# Fitting a nanobody to acylphosphatase

The surface this nanobody covers combines helical faces, neighbouring loops and a little of one strand. It belongs to the target, an acylphosphatase from chalcid wasps (Chalcidoidea). No binder here has been made or assayed; structures and outcomes alike are computed.

Target sequence: MIIVDFLKKFEVHSSLILIFLLLIRQYATPEEKMTTIGVNFEVFGKVQGVFFRKFTASKAKELGLNGWCMNTNDGTVRGYIEGNMSKIDEMKNWLQYIGSPKSSILKAEFKNEKGLNNLTYHNFTIKK

Starting nanobody: QLQLVESGGGLVQPGGSLRLSCEASGFTFSTDSMGWYRQAPGKQRELVAFINSDGETVYADSVKGRFTISRDNAKNTVYLQMNSLRPEDTAIYYCAKIVKYISGGSFNGYVYWGKGTPVTVSS

The predicted pose of the binder on its target:
């Protein structure tokens, strides 16, 4: 029964434990295992006739988000986005303040935000 | 470094007028859009008025006909003339600058906010 006492009581033991804990952390929960959410949106302002839907689709694809958008008869753009929560938050900011180059956004409303077990769309499409 | 400084807020009676000013400092004022937003206690921040680099304007329905946004590029300043003020116009008024650009193949941007200037409309 020989246990190398100096390894357990000293810096070598602490260093190996730290390295092991770092490796365990790397395998246990990847940071990218984030909550997936879906949310409906409607954007108000000068948002039709300014390529808003085209730029919304391009931005959603860049962020890896799925869903759809369309023009409404009330002069708004309405749609749905789903994906990683942090990317949804980026998309919300873009829809609320940035938009297409020639758009002027009055406000964006977000409704029915919910957690998803699975994505319900495979891409982002522009609806007529 | 962009900096937005609002001024001109205060206490005023209903039916009165105020003129807000927002002085911007930075390299490019005339190429970006500027706006005024307001936030009342317990409410969401809302757009009041917006002016683009071409001088085109958008107003919230609640202020249309009473408020006028304008810009003076030589002074790097945007103004909000507020007439016929009502108690429901009471809020903190924020100047905003919206910077838009192409990055990574898509259209992006930032909103730069001022610190706000309080406006109180009360008898």
């Amino acid at each position: 029964m020989i246990i190398v006492d100096f390894l357990k009581k000293f810096e070598v033991h602490s260093s190996l434990i730290l390295i092991f804990l770092l490796l365990i952390r790397q395998y246990a929960t990847p940071e990218e295992k984030m909550t997936t959410i879906g949310v409906n949106f409607e954007v108000f302002g000068k948002v039709q006739g300014v390529f808003f839907r085209k730029f919304t689709a391009s931005k959603a694809k860049e962020l890896g988000l799925n869903g759809w958008c369309m023009n409404t008869n009330d002069g708004t753009v309405r749609g749905y986005i789903e994906g990683n929560m942090s990317k949804i938050d980026e998309m919300k900011n873009w829809l609320q303040y940035i938009g297409s180059p020639k758009s002027s956004i009055l406000k964006a409303e977000f409704k029915n935000e919910k957690g998803l077990n699975n994505l319900t769309y495979h891409n982002f499409t522009i609806k007529k | 470094q962009l900096q937005l400084v609002e001024s001109g807020g205060g206490l005023v009676q209903p039916g009165g007028s105020l003129r807000l000013s927002c002085e911007a400092s930075g390299f490019t004022f005339s190429t970006d859009s500027m706006g005024w937003y307001r936030q009342a206690p317990g409410k969401q921040r809302e757009l009041v008025a917006f002016i683009n680099s071409d001088g085109e304007t958008v107003y919230a329905d609640s202020v249309k006909g009473r408020f006028t946004i304008s810009r003076d590029n030589a002074k790097n300043t945007v103004y909000l003339q507020m007439n016929s003020l009502r108690p429901e116009d009471t809020a903190i008024y924020y100047c905003a600058k919206i910077v838009k650009y192409i990055s990574g193949g898509s259209f992006n941007g930032y909103v730069y906010w001022g610190k706000g200037t309080p406006v109180t409309v009360s008898s």

Numbering runs sequentially along each chain, without an antibody scheme, and residues belong to the binder unless marked as the target's. Each trial modifies the baseline, the best design so far.

## Trial 1: F107D/N108A/G109V/V111I

In CDR3, the third binding loop, Phe107 rests against target Phe55 and Gly99 to Pro101. Asn108 hydrogen-bonds to target Lys59, Gly109 grazes target Ile98, and Val111 leans on target Tyr97. Can these replacements be regarded as beneficial?

Prediction: No, they are highly detrimental.

No reliable pose emerges. Burying a charge at 107 may be costly, but four simultaneous changes obscure the cause.

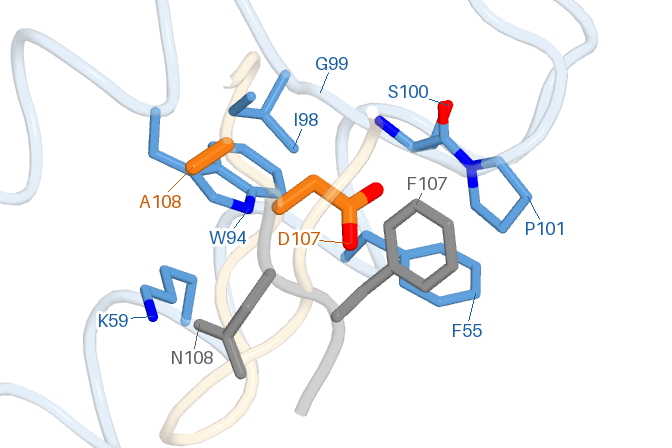
F107D/N108A on the earlier pose, with old side chains gray, new ones orange and target residues, including Phe55 and Lys59, blue. In every panel, a dashed line is a polar contact in that particular model; the text counts only contacts that most of the models share.

## Trial 2: V58I

Val58 in CDR2 just reaches target Ser104. What does isoleucine do to the strength of the complex?

Prediction: It strengthens it greatly, giving a new baseline.

Ile58 lies against target Ser104 and Leu106, and Lys100 gains a hydrogen bond to the target's Pro101 backbone. The extra carbon probably fills a gap.

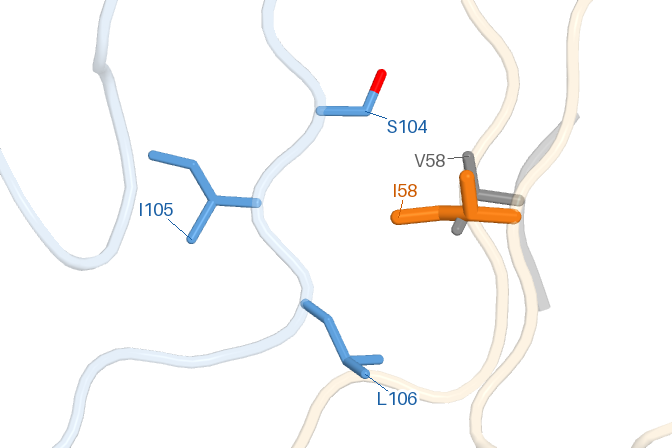
V58I beside target Ser104, Ile105 and Leu106.

## Trial 3: S33I/Y110P

Ser33 in CDR1 has no lasting contact, while Tyr110 in CDR3 brushes target Ile98. Does this pair improve or worsen binding?

Prediction: It worsens it severely.

The binder cannot be placed confidently. Proline may distort CDR3, or isoleucine may crowd its neighbours.

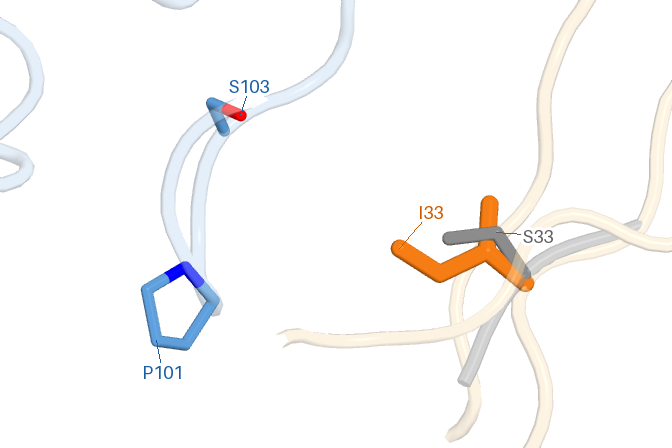
S33I on the earlier pose, near target Pro101 and Ser103.

## Trial 4: I102W/N108S

In CDR3, Ile102 makes no steady contact and Asn108 bonds to target Lys59. Do these replacements strengthen the binder's hold?

Prediction: Yes, binding strengthens, and both enter the baseline.

Trp102 reaches target Phe55, while Ser108 keeps the hydrogen bond. Added aromatic packing is a plausible reason, though neither replacement is tried alone.

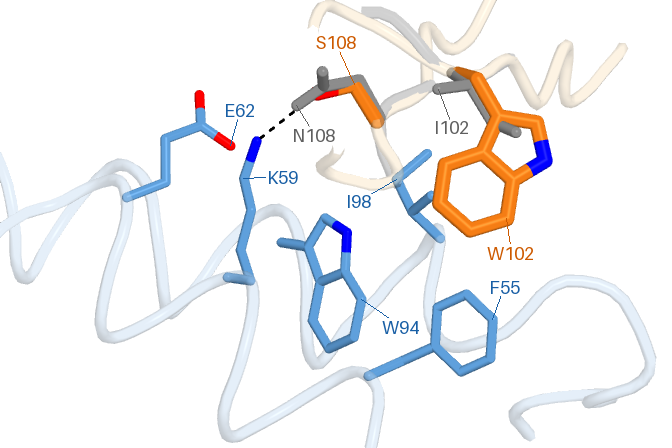
I102W/N108S with target Phe55, Lys59 and Trp94.

## Trial 5: D32N/Y110K

Asp32 in CDR1 does not engage the target, and Tyr110 skims target Ile98. What would you expect from replacing both?

Prediction: Expect roughly unchanged binding; the baseline stays.

The new residues behave like the old. Ser108 loses its bond to target Lys59, which suggests that bond is dispensable.

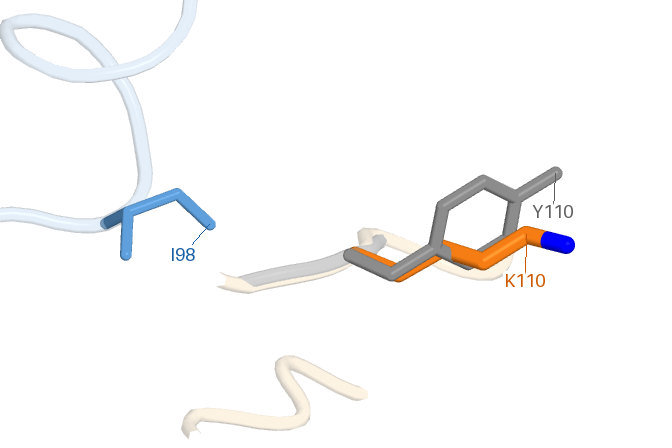
Y110K beside target Ile98.

## Trial 6: I98L/F107W/S108Y/G109Y

The binder's Ile98, in CDR3, lightly meets target Tyr97 and Ile98. Phe107 sits against target Phe55 and Pro101, Ser108 bonds to target Lys59, and Gly109 grazes target Ile98. How does this set change affinity?

Prediction: It probably lowers it sharply.

There is no dependable pose. Three consecutive enlarged side chains may be more than the site can hold.

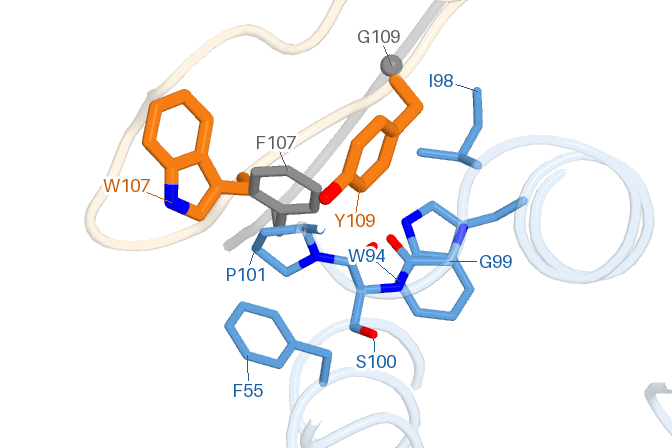
F107W/G109Y on the earlier pose, with target Phe55, Trp94 and Ile98.

## Trial 7: K100M/S108V

Lys100 in CDR3 hydrogen-bonds to the backbone of target Ile98, Ser100 and Ser103, and Ser108 to target Lys59. Can this pair be considered beneficial?

Prediction: No, it is very detrimental.

No convincing complex forms. Neither new side chain can donate a hydrogen bond, and losing lysine's hold on several backbone oxygens is the likelier, though unproven, cause.

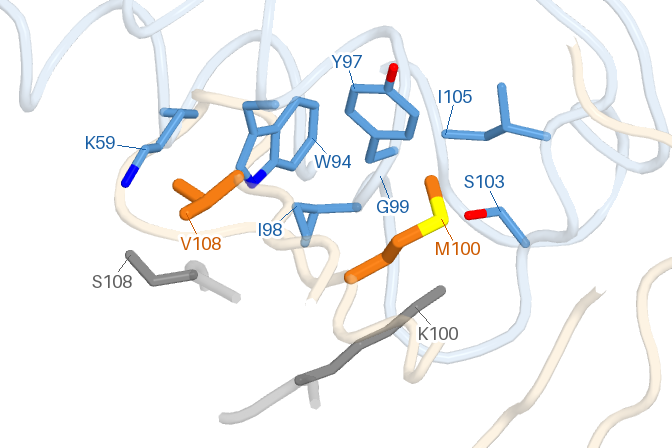
K100M/S108V on the earlier pose, with target Lys59, Ile98 and Ser103.

## Trial 8: M34N

Met34 in CDR1 has no consistent target contact. What does asparagine do to the strength of the complex?

Prediction: Nothing notable, so the baseline stands.

Asn34 makes no steady contact either. The bond from Ser108 to target Lys59 again disappears without evident cost.

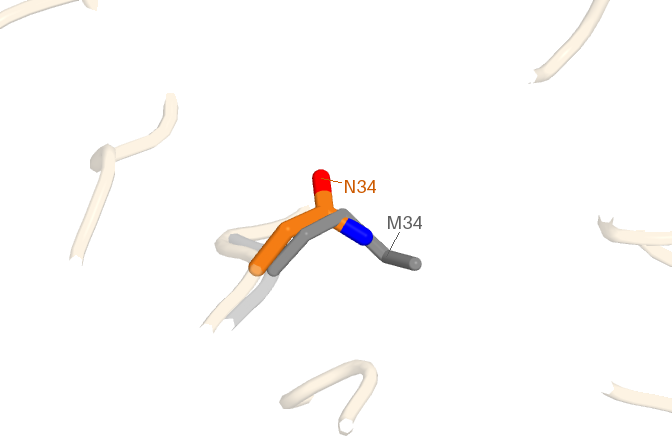
M34N, with no target residue close enough to draw.

## Trial 9: D54F/Y59V/F107W/S108Y

In CDR2, Asp54 forms a salt bridge with target Lys102, and Tyr59 brushes target Leu106. Phe107 meets target Phe55 and bonds through its backbone to target Trp94; Ser108 bonds to target Lys59. Does this set improve or worsen binding?

Prediction: It worsens it greatly.

Trp107 still packs and bonds to the target's Gly99 backbone, but the salt bridge and both old hydrogen bonds vanish, as does Ser106's bond to target Glu62. These polar losses probably add up.

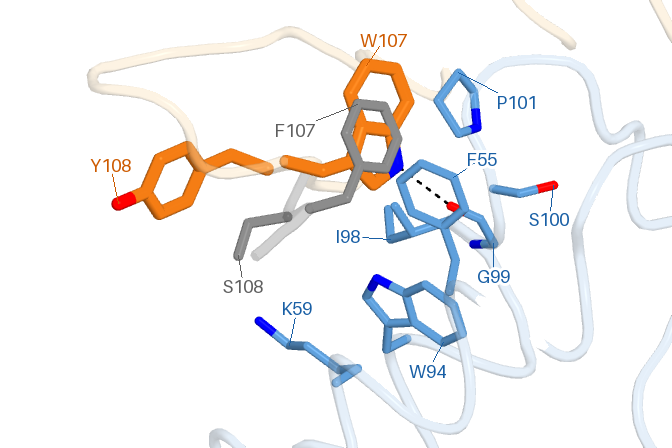
F107W/S108Y with target Phe55, Lys59 and Gly99.

## Trial 10: I58V/Y110P

Ile58 spans target Ser104 and Leu106, while Tyr110 skims target Ile98. Does this pair strengthen the binder's hold?

Prediction: No, binding gets much weaker.

Val58 retains only target Ser104, and Pro110 has no stable contact. Reduced packing and a constrained backbone could both contribute.

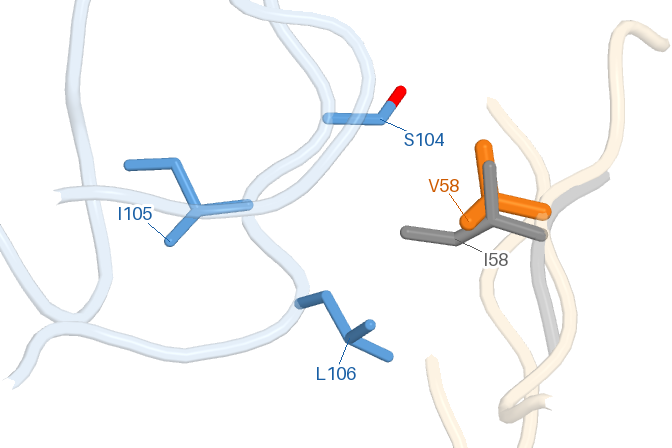
I58V beside target Ser104 and Leu106.

## Trial 11: S33N/G105P

Ser33 lacks a steady partner, and Gly105 in CDR3 just reaches target Ser58. What would you expect from these replacements?

Prediction: Expect about the same binding; neither is kept.

Contacts are unchanged, suggesting that this part of CDR3 accommodates proline's rigid ring.

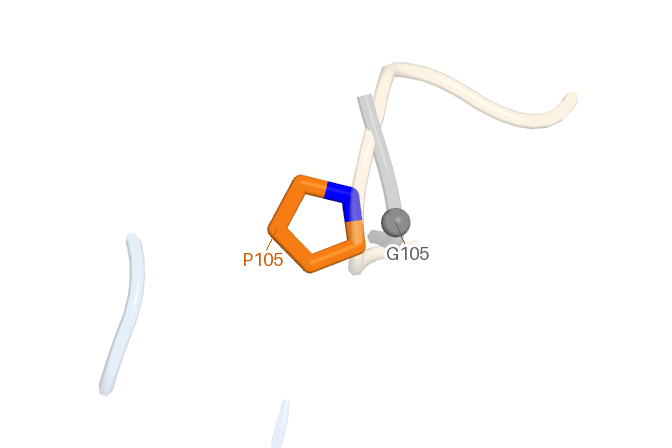
G105P, with no target residue near enough to show.

## Trial 12: S106K/V111I

In CDR3, Ser106 hydrogen-bonds to target Glu62, and Val111 rests on target Tyr97. How does this pair change affinity?

Prediction: It probably leaves it unchanged, and the baseline remains.

Lys106 forms a salt bridge with target Glu62, and Ile111 keeps the packing. Lost hydrogen bonds to target Trp94 and Lys59 may offset any gain.

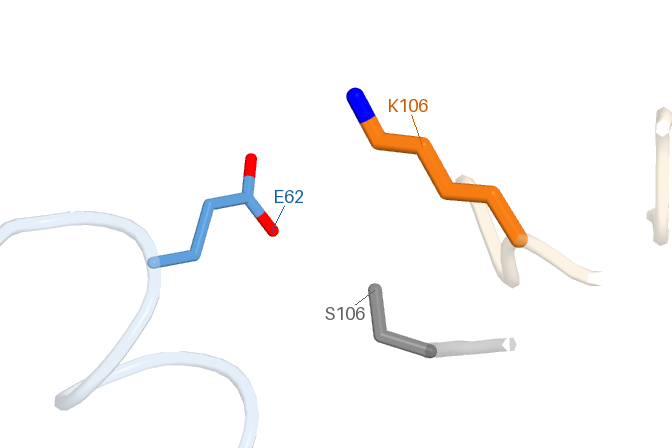
S106K by target Glu62, with the old binder laid onto the new pose.

## Trial 13: I58V/S108G

Ile58 covers target Ser104 and Leu106; Ser108 bonds to target Lys59. Can shrinking both be regarded as beneficial?

Prediction: No, it is detrimental.

Val58 holds only target Leu106, and Gly108 merely brushes target Lys59, Trp94 and Ile98. Valine again seems too short to cover both partners, though glycine may share the blame.

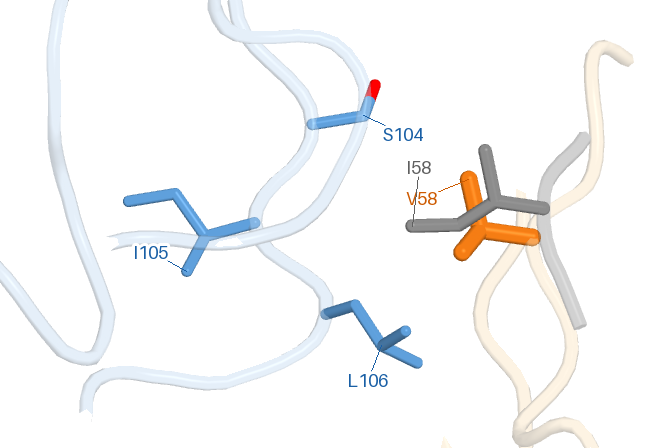
I58V with target Ser104, Ile105 and Leu106.

## Trial 14: I58Y/S106Y/F107G/G109I

Ile58 contacts target Ser104 and Leu106, Ser106 target Glu62, and Phe107 target Phe55 and Pro101. Gly109 grazes target Ile98. What does this set do to the strength of the complex?

Prediction: It weakens it drastically.

The pose becomes uncertain. Glycine may leave a hollow at 107 while the larger residues clash elsewhere.

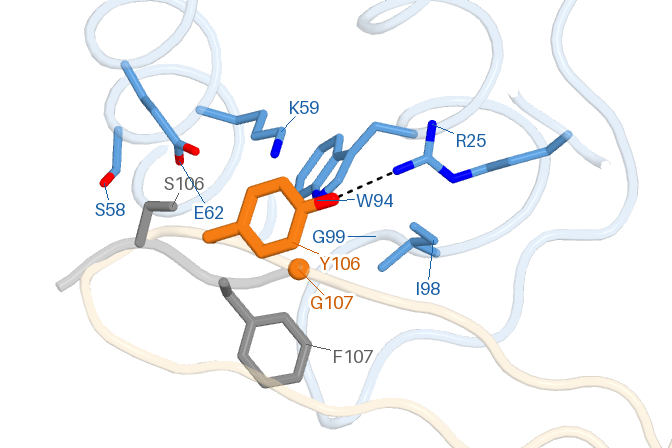
S106Y/F107G with target Ser58, Glu62 and Trp94.

## Trial 15: E56D/V111M

In this baseline, Glu56 of CDR2 only skims target Lys46, while Val111 leans on target Tyr97. Does this pair improve or worsen binding?

Prediction: It worsens it.

Asp56 forms a salt bridge with target Lys46 and Met111 keeps the packing, so the contacts do not explain the loss.

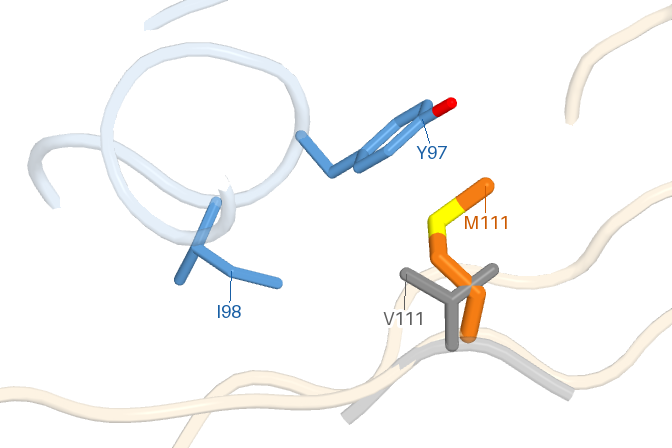
V111M beside target Tyr97 and Ile98.

## Trial 16: M34N/G105P/F107I/Y110K

Met34 has no steady contact; Gly105 and Tyr110 brush target Ser58 and Ile98, respectively. Phe107 lies against target Phe55 and Gly99 to Pro101. Does this set strengthen the binder's hold?

Prediction: Yes, binding strengthens, and all four join the baseline.

Ile107 keeps target Phe55, Pro101 and the backbone bond to target Trp94, while Pro105 now grazes target Phe55 too. Lys100 regains its bond to target Pro101, and Ser106 settles against target Lys59. The other three replacements appear in earlier neutral trials, which hints at F107I, but the combination may be what matters.

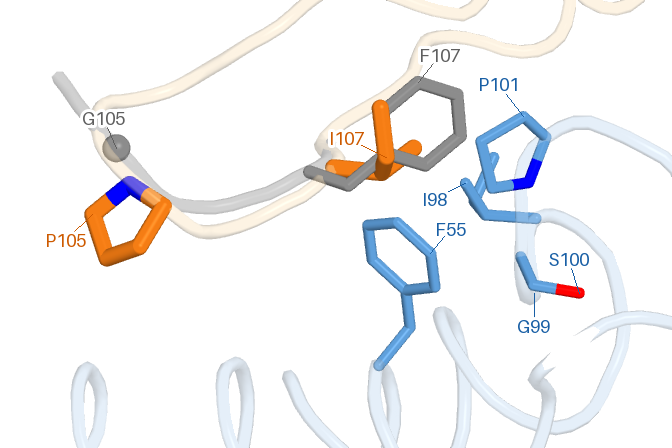
G105P/F107I with target Phe55, Ile98 and Pro101.

## Trial 17: F50Q/S108I

Phe50 in CDR2 presses on target Ser104, and Ser108 bonds to target Lys59. What would you expect from replacing them?

Prediction: Expect much weaker binding.

Gln50 only skims target Ser104 and Ile105, and Ile108 finds no steady partner. Trp102 gains packing against target Pro101, but hydrogen bonds to target Pro101 and Trp94 go, suggesting a broadly loosened interface.

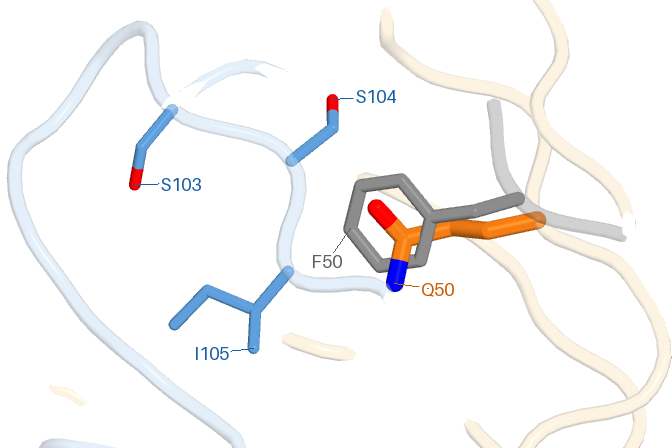
F50Q beside target Ser103, Ser104 and Ile105.

## Trial 18: I58V/S103L/P105G/G109A

Ile58 spans target Ser104 and Leu106. In CDR3, Ser103 lightly touches target Glu62, Pro105 target Phe55 and Ser58, and Gly109 target Ile98. How does this set change affinity?

Prediction: It probably lowers it greatly.

Val58 keeps target Leu106 and Ala109 presses on target Ile98, but Leu103 and Gly105 disengage. The binder shifts: Asn52 and Ser53 gain bonds to target Ser104, while Tyr37, Leu47 and Phe50 lose their packing, apparently a poor exchange.

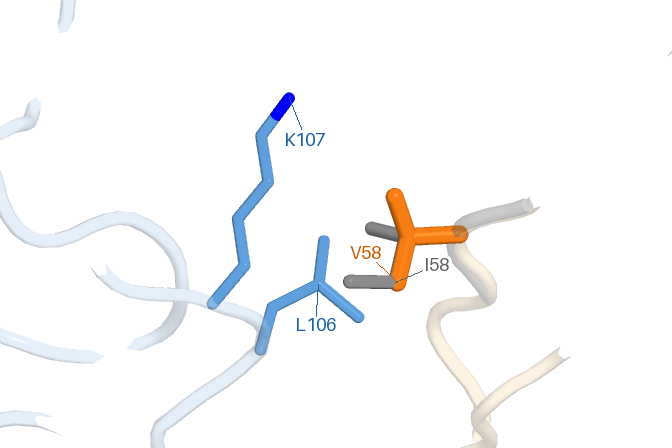
I58V near target Leu106 and Lys107, with the old binder laid onto the new pose.

## What this target wants

The best design comes from trial 16 and carries M34N/V58I/I102W/G105P/F107I/N108S/Y110K. It is predicted to bind far better than the start, with a confidently modelled interface.

Final sequence: QLQLVESGGGLVQPGGSLRLSCEASGFTFSTDSNGWYRQAPGKQRELVAFINSDGETIYADSVKGRFTISRDNAKNTVYLQMNSLRPEDTAIYYCAKIVKYWSGPSISGKVYWGKGTPVTVSS

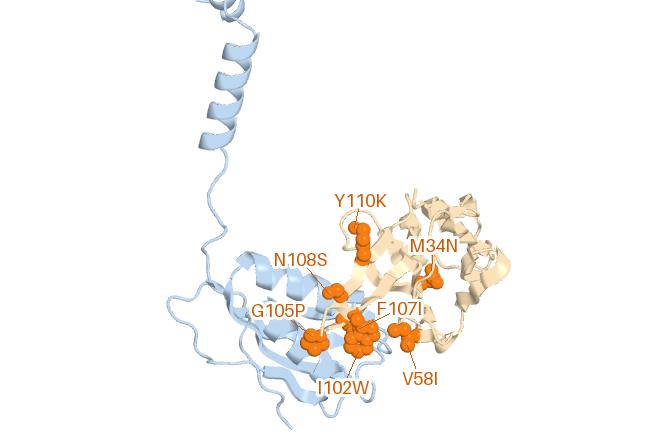
The final complex, with the target pale blue, the binder pale orange and changed side chains as orange spheres.

The predictions favor broad hydrophobic packing. Isoleucine at 58, the only gain shown in isolation, joins Leu47 and Phe50 over target Ser104 and Leu106. Tryptophan at 102 and isoleucine or phenylalanine at 107 cover target Phe55, while Val111 and framework residues Tyr37 and Trp113 meet target Tyr97.

The favored designs also keep matched polar partners: lysine at 100 for the target's backbone, acids at 54 and 56 for target Lys102 and Lys46, and serines at 106 and 108 for target Glu62 and Lys59.

The predictions discourage shortening Ile58. With less certainty, because these replacements come in groups, they also discourage removing Lys100 or Phe50, placing aspartate, glycine or tryptophan at 107, putting nonpolar or bulky residues at 108, enlarging Gly109, and introducing proline at 110.